Scientist: How does the starting nanobody sit on its target, a DUF3846 domain-containing protein from Eubacteriales?

The target sequence is: MKDEKIKVLALLPMELPKEIELDNTLEAMQKFVDGNIECLTFYDSGSEVILVCNDEGKLLGLPLNRPLWDGADVLAGPGFLAGCDSEGNLTSLPQSAMDFYKEKFRAFIIEI

The starting design is: EVQLVESGGGLVQAGGSLRLSCAASGFTDGINSMDWYRQAPGKQRVVVASIFRTHATLYSNSVKGRFTISRDNAKNTVYLQMNSLKPEDTAVYYCAAKVRFDGGRPPVTYWGQGTQVTVSS

The two are predicted to dock like this:
Amino acid sequence: MKDEKIKVLALLPMELPKEIELDNTLEAMQKFVDGNIECLTFYDSGSEVILVCNDEGKLLGLPLNRPLWDGADVLAGPGFLAGCDSEGNLTSLPQSAMDFYKEKFRAFIIEI
Amino acid sequence: EVQLVESGGGLVQAGGSLRLSCAASGFTDGINSMDWYRQAPGKQRVVVASIFRTHATLYSNSVKGRFTISRDNAKNTVYLQMNSLKPEDTAVYYCAAKVRFDGGRPPVTYWGQGTQVTVSS
Repeated sequence: MKDEKIKVLALLPMELPKEIELDNTLEAMQKFVDGNIECLTFYDSGSEVILVCNDEGKLLGLPLNRPLWDGADVLAGPGFLAGCDSEGNLTSLPQSAMDFYKEKFRAFIIEI
Repeated sequence: EVQLVESGGGLVQAGGSLRLSCAASGFTDGINSMDWYRQAPGKQRVVVASIFRTHATLYSNSVKGRFTISRDNAKNTVYLQMNSLKPEDTAVYYCAAKVRFDGGRPPVTYWGQGTQVTVSS
């Protein structure tokens, strides 16, 4: 089956971005983000990229991860970046987007 | 008044198909996602498919490849096309809508009343 596993860019608090494989299912994604899922869209790599994250991460007090949109918002808790096809299916993140966001998200929020 | 109304449930033989509908009305805030949950007798309610404002769609492992979630924005309605139905798909199916608010307030989930799907062997 297409998209049984997808390559995504994992963004974890206090860690550099890393490429991982993830089952393309609700269950795997809920486990990864530790809760209910929120999907946000980025376009700055030249293609549609979906950030999957915890929909209540800040309210649950999950560790801060990265600022979003030049600090207009903040990602809390684990998240990952995936591609998306025209039918709405999540897909592997294209390598150009992978490389772009590894650089963009190289820095993370440090909590003491 | 916020309302979610499910329809399309019924009795079907294994291998058959059903299409569920969920019409949303009364939402003044944007709906961030719409989901189909199901609850089998004696089991907890679990999500089986979700569609987000970003148009992303996700499926539980148990239904992936057999069910398709879709949305008609003009009618504010979400559908669940269920193919290759199995007896283990027998459950009450609930539509849910998650609304996200500005200012860090918790998101709110609204629920429909459910529609029964029964798959006979």

Colleague: Every structure here is computed, and every binding verdict is predicted from a modelled interface rather than measured. Numbering runs sequentially along each chain, without an antibody scheme.

In the binder's CDR2, F52, T54 and L58 cover a largely hydrophobic surface made of target L26, M29, I37, C39, L40 and L90. Binder T57 and Y59 form backbone hydrogen bonds with target G88 and L26. In CDR3, K98 and R100 pair with the target's acidic D55 and E38. The framework adds contacts along target N24 to E27.

Scientist: What would you expect R100->Y, in CDR3, to do to binding?

Colleague: Weaken it greatly, according to the prediction. Arginine lies against target E38 and forms a salt bridge with it. The tyrosine design has no reliable pose, so its contacts are unknown, but losing the positive charge is a likely cause.

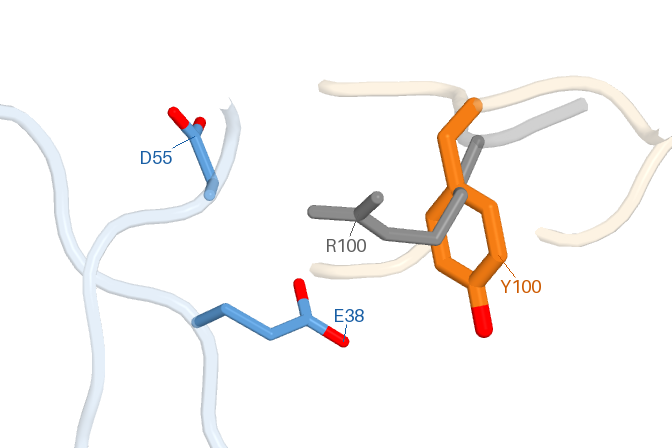
R100->Y laid onto the earlier pose near target E38 and D55, with the old side chain gray, the new one orange and target residues blue. Dashes in these pictures mark polar contacts in a single prediction; a bond that most other predictions lack is treated as absent in the text.

Scientist: Is L58->Q, in CDR2, bad news for binding?

Colleague: Yes, predicted binding suffers badly. Leucine nestles among target L26, M29, I37 and L90, whereas the glutamine design cannot be placed with confidence. Burying a polar amide among those greasy side chains is probably costly.

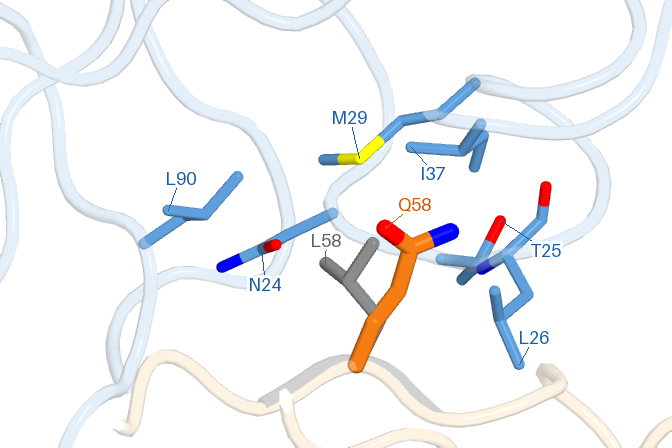
L58->Q laid onto the earlier pose, among target L26, M29, I37 and L90.

Scientist: What's the verdict on Y59->F, next door?

Colleague: Neutral, with predicted binding about the same as the start's. Both residues make the backbone hydrogen bond to target L26, so the tyrosine hydroxyl seems dispensable. The starting design remains the current lead.

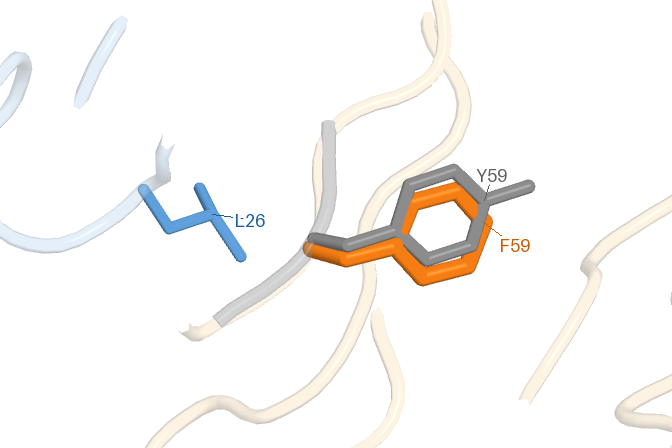
Y59->F beside target L26.

Scientist: Suppose I say P107->I, in CDR3, would impair recognition of the target. True?

Colleague: Not true; recognition is predicted to improve greatly. Proline rests against target E56. Isoleucine leans on target D55 and hydrogen-bonds to E56 through its own backbone. Replacing proline frees a backbone NH and relaxes the chain's geometry, which may allow that bond. This design becomes the current lead.

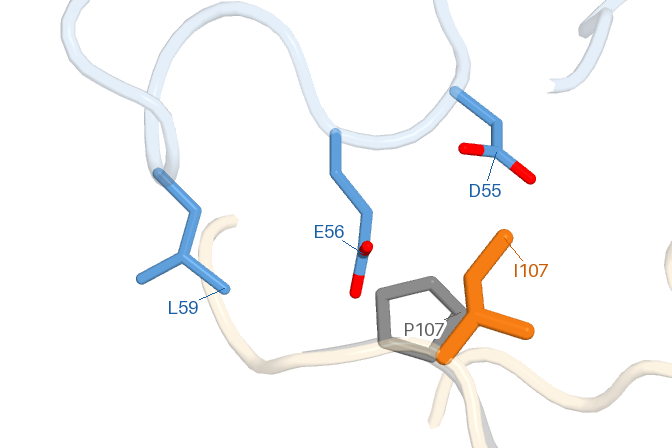
P107->I with target D55, E56 and L59.

Scientist: True or false: L58->I makes the current lead a weaker binder.

Colleague: False; its predicted binding barely shifts. Isoleucine keeps target L26, M29 and L90 and trades I37 for T25. A similarly sized hydrophobic side chain apparently serves about as well, and the current lead keeps leucine.

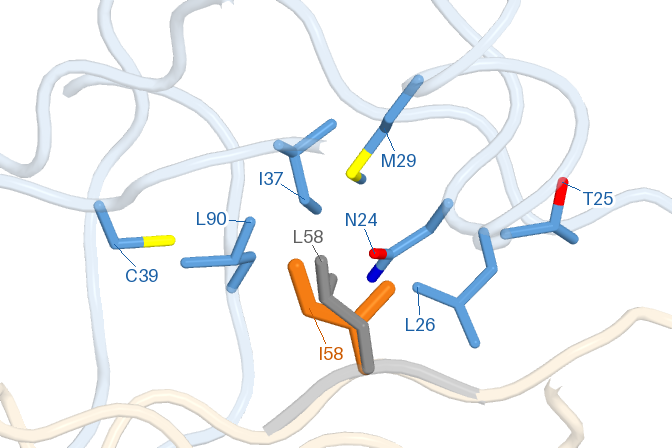
L58->I among target T25, L26, M29, I37 and L90.

Scientist: What effect, if any, would you expect from H55->G in CDR2?

Colleague: I'd expect next to none. Histidine lies against target C84, while glycine only grazes target G88. Removing the whole side chain at so little cost suggests that it contributes little. The change is not kept.

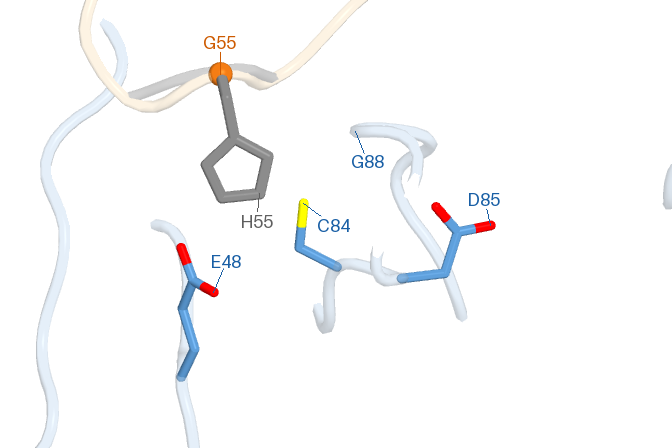
H55->G near target C84, D85 and G88.

Scientist: Frankly, does Y59->I spell trouble?

Colleague: Yes, modelled binding suffers. The backbone bond to target L26 survives and binder S60 gains a hydrogen bond to target E27, but binder T57 loses one to the backbone of target G88. Since phenylalanine is tolerated, an aromatic ring may support this stretch better than a beta-branched side chain does.

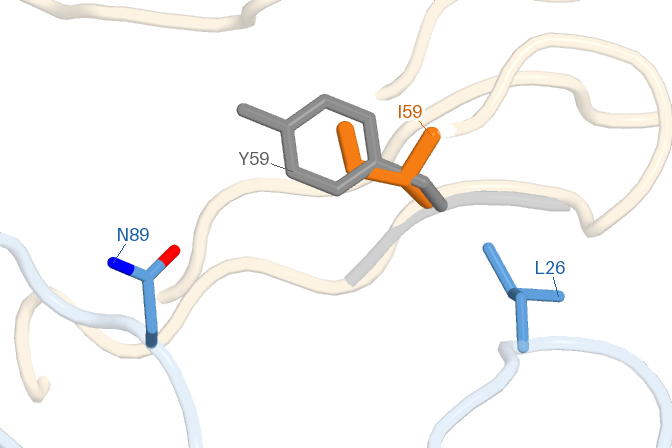
Y59->I with target L26 and N89.

Scientist: And the verdict on L58->W?

Colleague: Unfavourable, with much weaker predicted binding. Leucine fits between target L26, M29, I37 and L90, but no trustworthy pose emerges with tryptophan. Its double ring is presumably too large for that space.

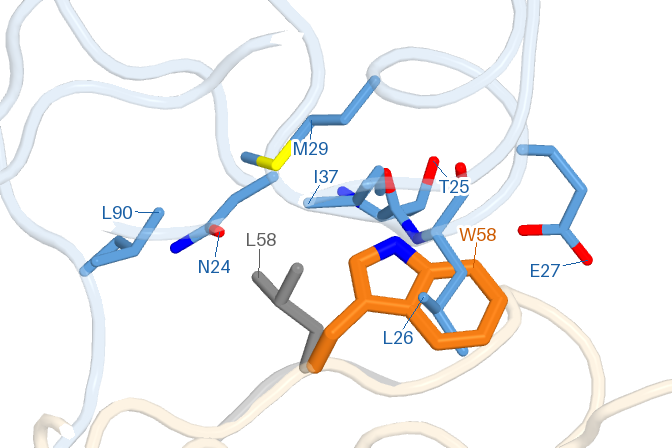
L58->W laid onto the earlier pose, among target L26, M29, I37 and L90.

Scientist: Here's a statement: A56->H, in CDR2, would impair recognition. True?

Colleague: True, recognition is predicted to be impaired. Alanine only brushes target C39, C84, G88 and L90. Histidine presses against target I50, C84, G88 and L90, but its neighbours pay. Binder T54 loses target L40, binder L58 loses target I37, and binder T57 loses a hydrogen bond to target G88. The rigid, polar ring may nudge the loop out of place.

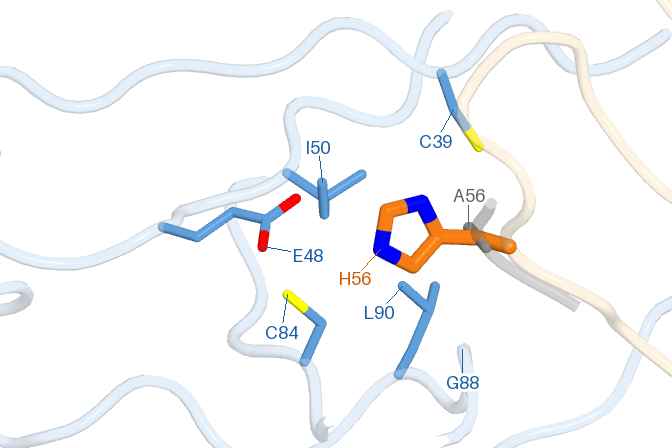
A56->H among target C39, I50, C84, G88 and L90.

Scientist: True or false: R100->K weakens binding.

Colleague: False; computed binding hardly moves. In the current lead, arginine makes a salt bridge with target E38 and a hydrogen bond to the backbone of target D55, and lysine does both. Set beside the tyrosine result, this suggests that positive charge is what matters. Arginine stays.

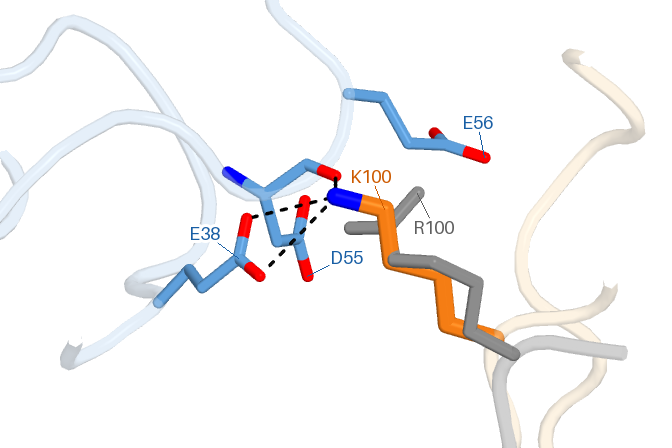
R100->K with target E38, D55 and E56.

Scientist: What would you expect L58->F to do?

Colleague: Very little, by the prediction. Phenylalanine keeps leucine's partners and adds target C39. Elsewhere, binder F52, H55 and K98 gain contacts with target E38, D85 and D55 respectively, while binder V47 loses target L26 and binder T54 loses target C39 and L40. The gains and losses may cancel, and leucine is retained.

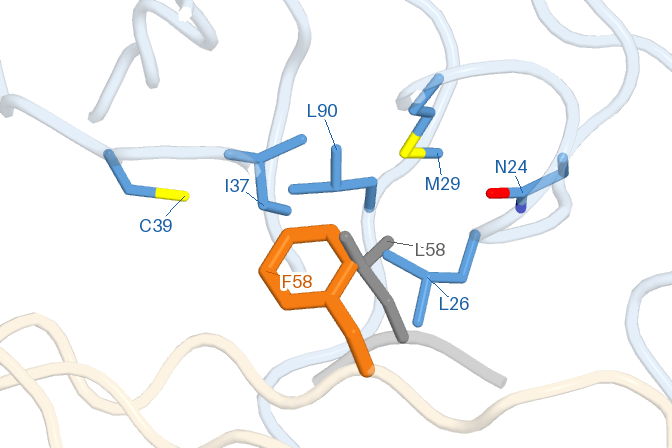
L58->F among target L26, M29, I37, C39 and L90.

Scientist: Is F52->M, in CDR2, bad news?

Colleague: Yes, predicted binding drops. Methionine touches target I37 and C39 just as phenylalanine does, and binder T57 even gains a hydrogen bond to target N89, so the contacts don't explain the loss. Perhaps a flat, rigid ring covers this surface better than a flexible chain.

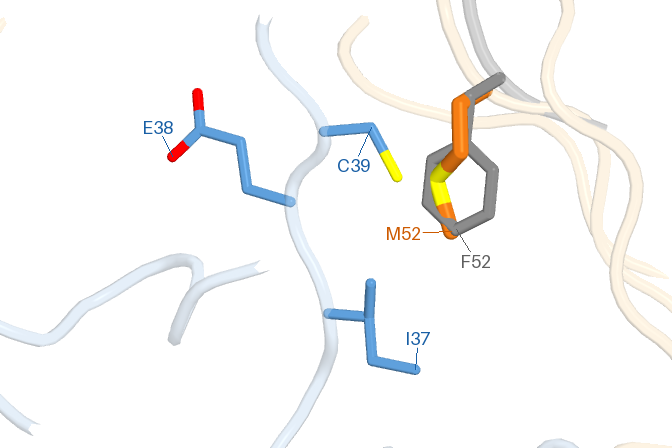
F52->M against target I37, E38 and C39.

Scientist: What's the verdict on A56->Y?

Colleague: Unfavourable, with far weaker binding predicted. Where alanine makes only glancing contact, tyrosine hydrogen-bonds to target T41 and E48 and presses on E48, I50 and C84. Meanwhile, binder T54 comes away from target C39 and L40. As with histidine, accommodating a ring seems to cost more than the new contacts return.

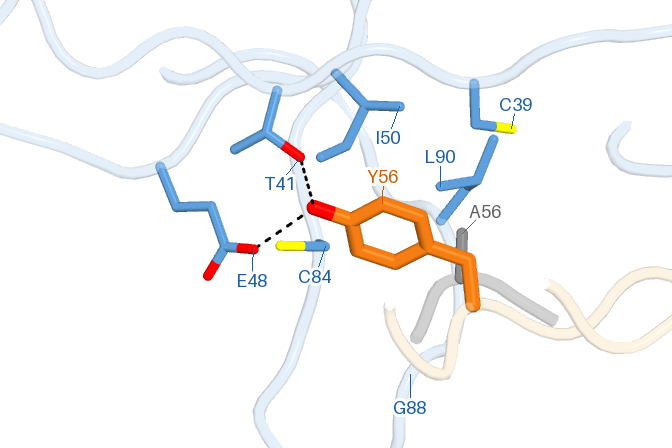
A56->Y with target T41, E48, I50 and C84.

Scientist: T54->W, in CDR2, would impair recognition. Is that true?

Colleague: True, modelled recognition is poorer. Threonine sits against target C39 and L40, and tryptophan gives up both for target T41. Binder H55 picks up target G88, apparently without compensating. The large ring may be unable to settle where threonine does.

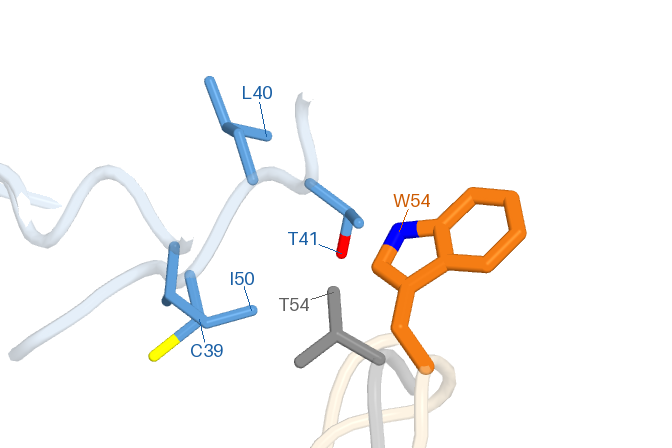
T54->W near target C39, L40 and T41.

Scientist: True or false: A56->I makes a weaker binder.

Colleague: False, it is predicted to make a stronger one. Isoleucine turns alanine's light touches on target C39, C84, G88 and L90 into real packing and also reaches target I50. Binder T54 loses target C39 and binder T57 loses a hydrogen bond to target G88, so such losses alone cannot explain the histidine and tyrosine results. An aliphatic side chain probably fills this mostly nonpolar hollow well enough to outweigh them. I56 joins I107 in the current lead.

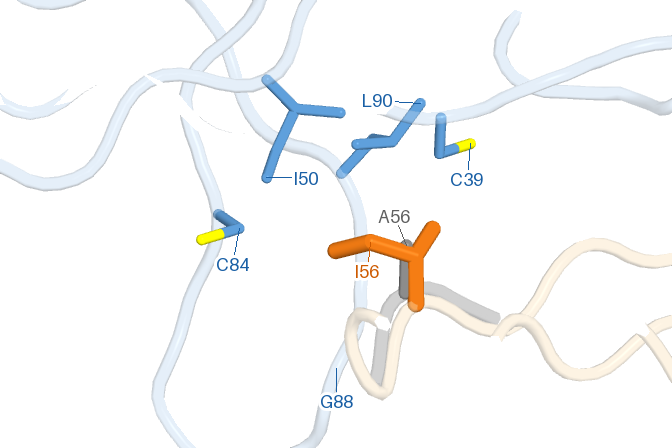
A56->I among target C39, I50, C84, G88 and L90.

Scientist: What would you expect from N32->K, in CDR1?

Colleague: I'd expect it to strengthen binding. Asparagine scarcely reaches target E38. Lysine lies along target E38 and D55, forms a salt bridge with D55 and hydrogen-bonds to the backbone of target I37. Its length and positive charge appear to suit this acidic patch, and the current lead takes on K32.

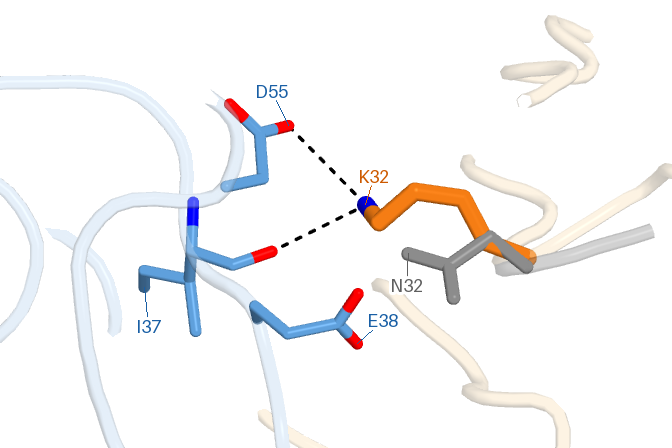
N32->K with target I37, E38 and D55.

Scientist: Does F52->R spell trouble for binding?

Colleague: Yes, predicted binding suffers. Arginine stays against target C39 but replaces phenylalanine's packing on target I37 with a hydrogen bond to its backbone. Binder K32 swaps packing on target E38 for a salt bridge, and binder T57 gains a hydrogen bond to target N89. As with methionine, the extra polar contact seems not to make up for the missing ring.

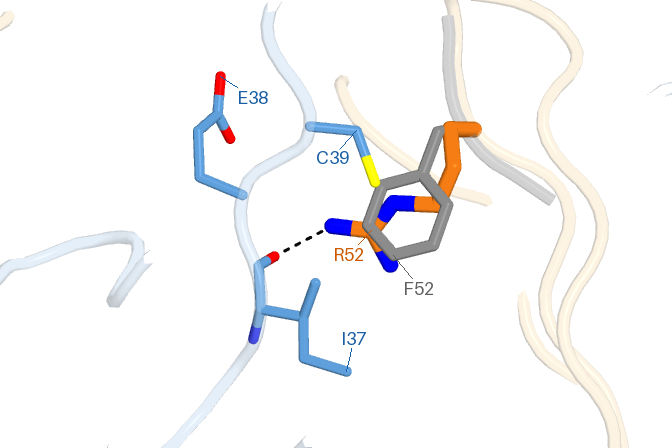
F52->R against target I37, E38 and C39.

Scientist: Which design ranks highest overall?

Colleague: The one combining N32->K, A56->I and P107->I. It is predicted to bind far better than the start, and its interface is modelled with confidence.

Its sequence is: EVQLVESGGGLVQAGGSLRLSCAASGFTDGIKSMDWYRQAPGKQRVVVASIFRTHITLYSNSVKGRFTISRDNAKNTVYLQMNSLKPEDTAVYYCAAKVRFDGGRPIVTYWGQGTQVTVSS

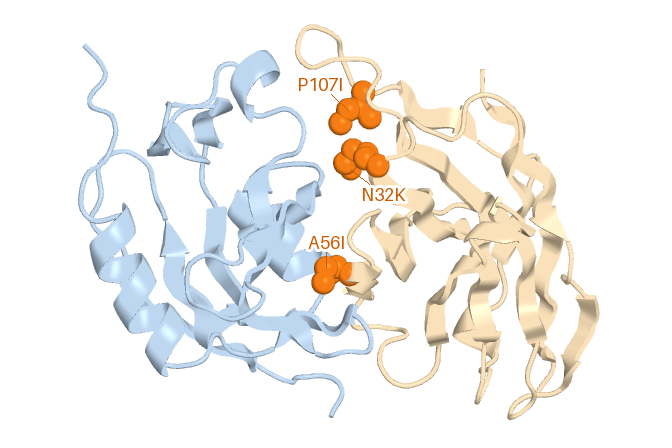
The whole final complex, with the target pale blue, the binder pale orange and the changed side chains K32, I56 and I107 as orange spheres.

Scientist: So what does this target want from a binder?

Colleague: The predictions favour well-fitted hydrophobic side chains in CDR2. That means phenylalanine at 52 over target I37 and C39, isoleucine at 56 beside target I50 and C84, and leucine, isoleucine or phenylalanine at 58 against target L26, M29 and L90. Backbone hydrogen bonds from binder 57 and 59 flank that packing, with an aromatic residue preferred at 59. Binder position 55 seems to matter little.

For the target's acidic E38, D55 and E56, they favour lysine at binder 32, arginine or lysine at 100, and isoleucine over proline at 107, the change with the largest predicted gain.

They argue against tyrosine at binder 100, glutamine or tryptophan at 58, histidine or tyrosine at 56, tryptophan at 54, isoleucine at 59, and methionine or arginine at 52. In these models, added contacts alone are not enough: a side chain also needs the size, shape and charge to suit the surface it meets.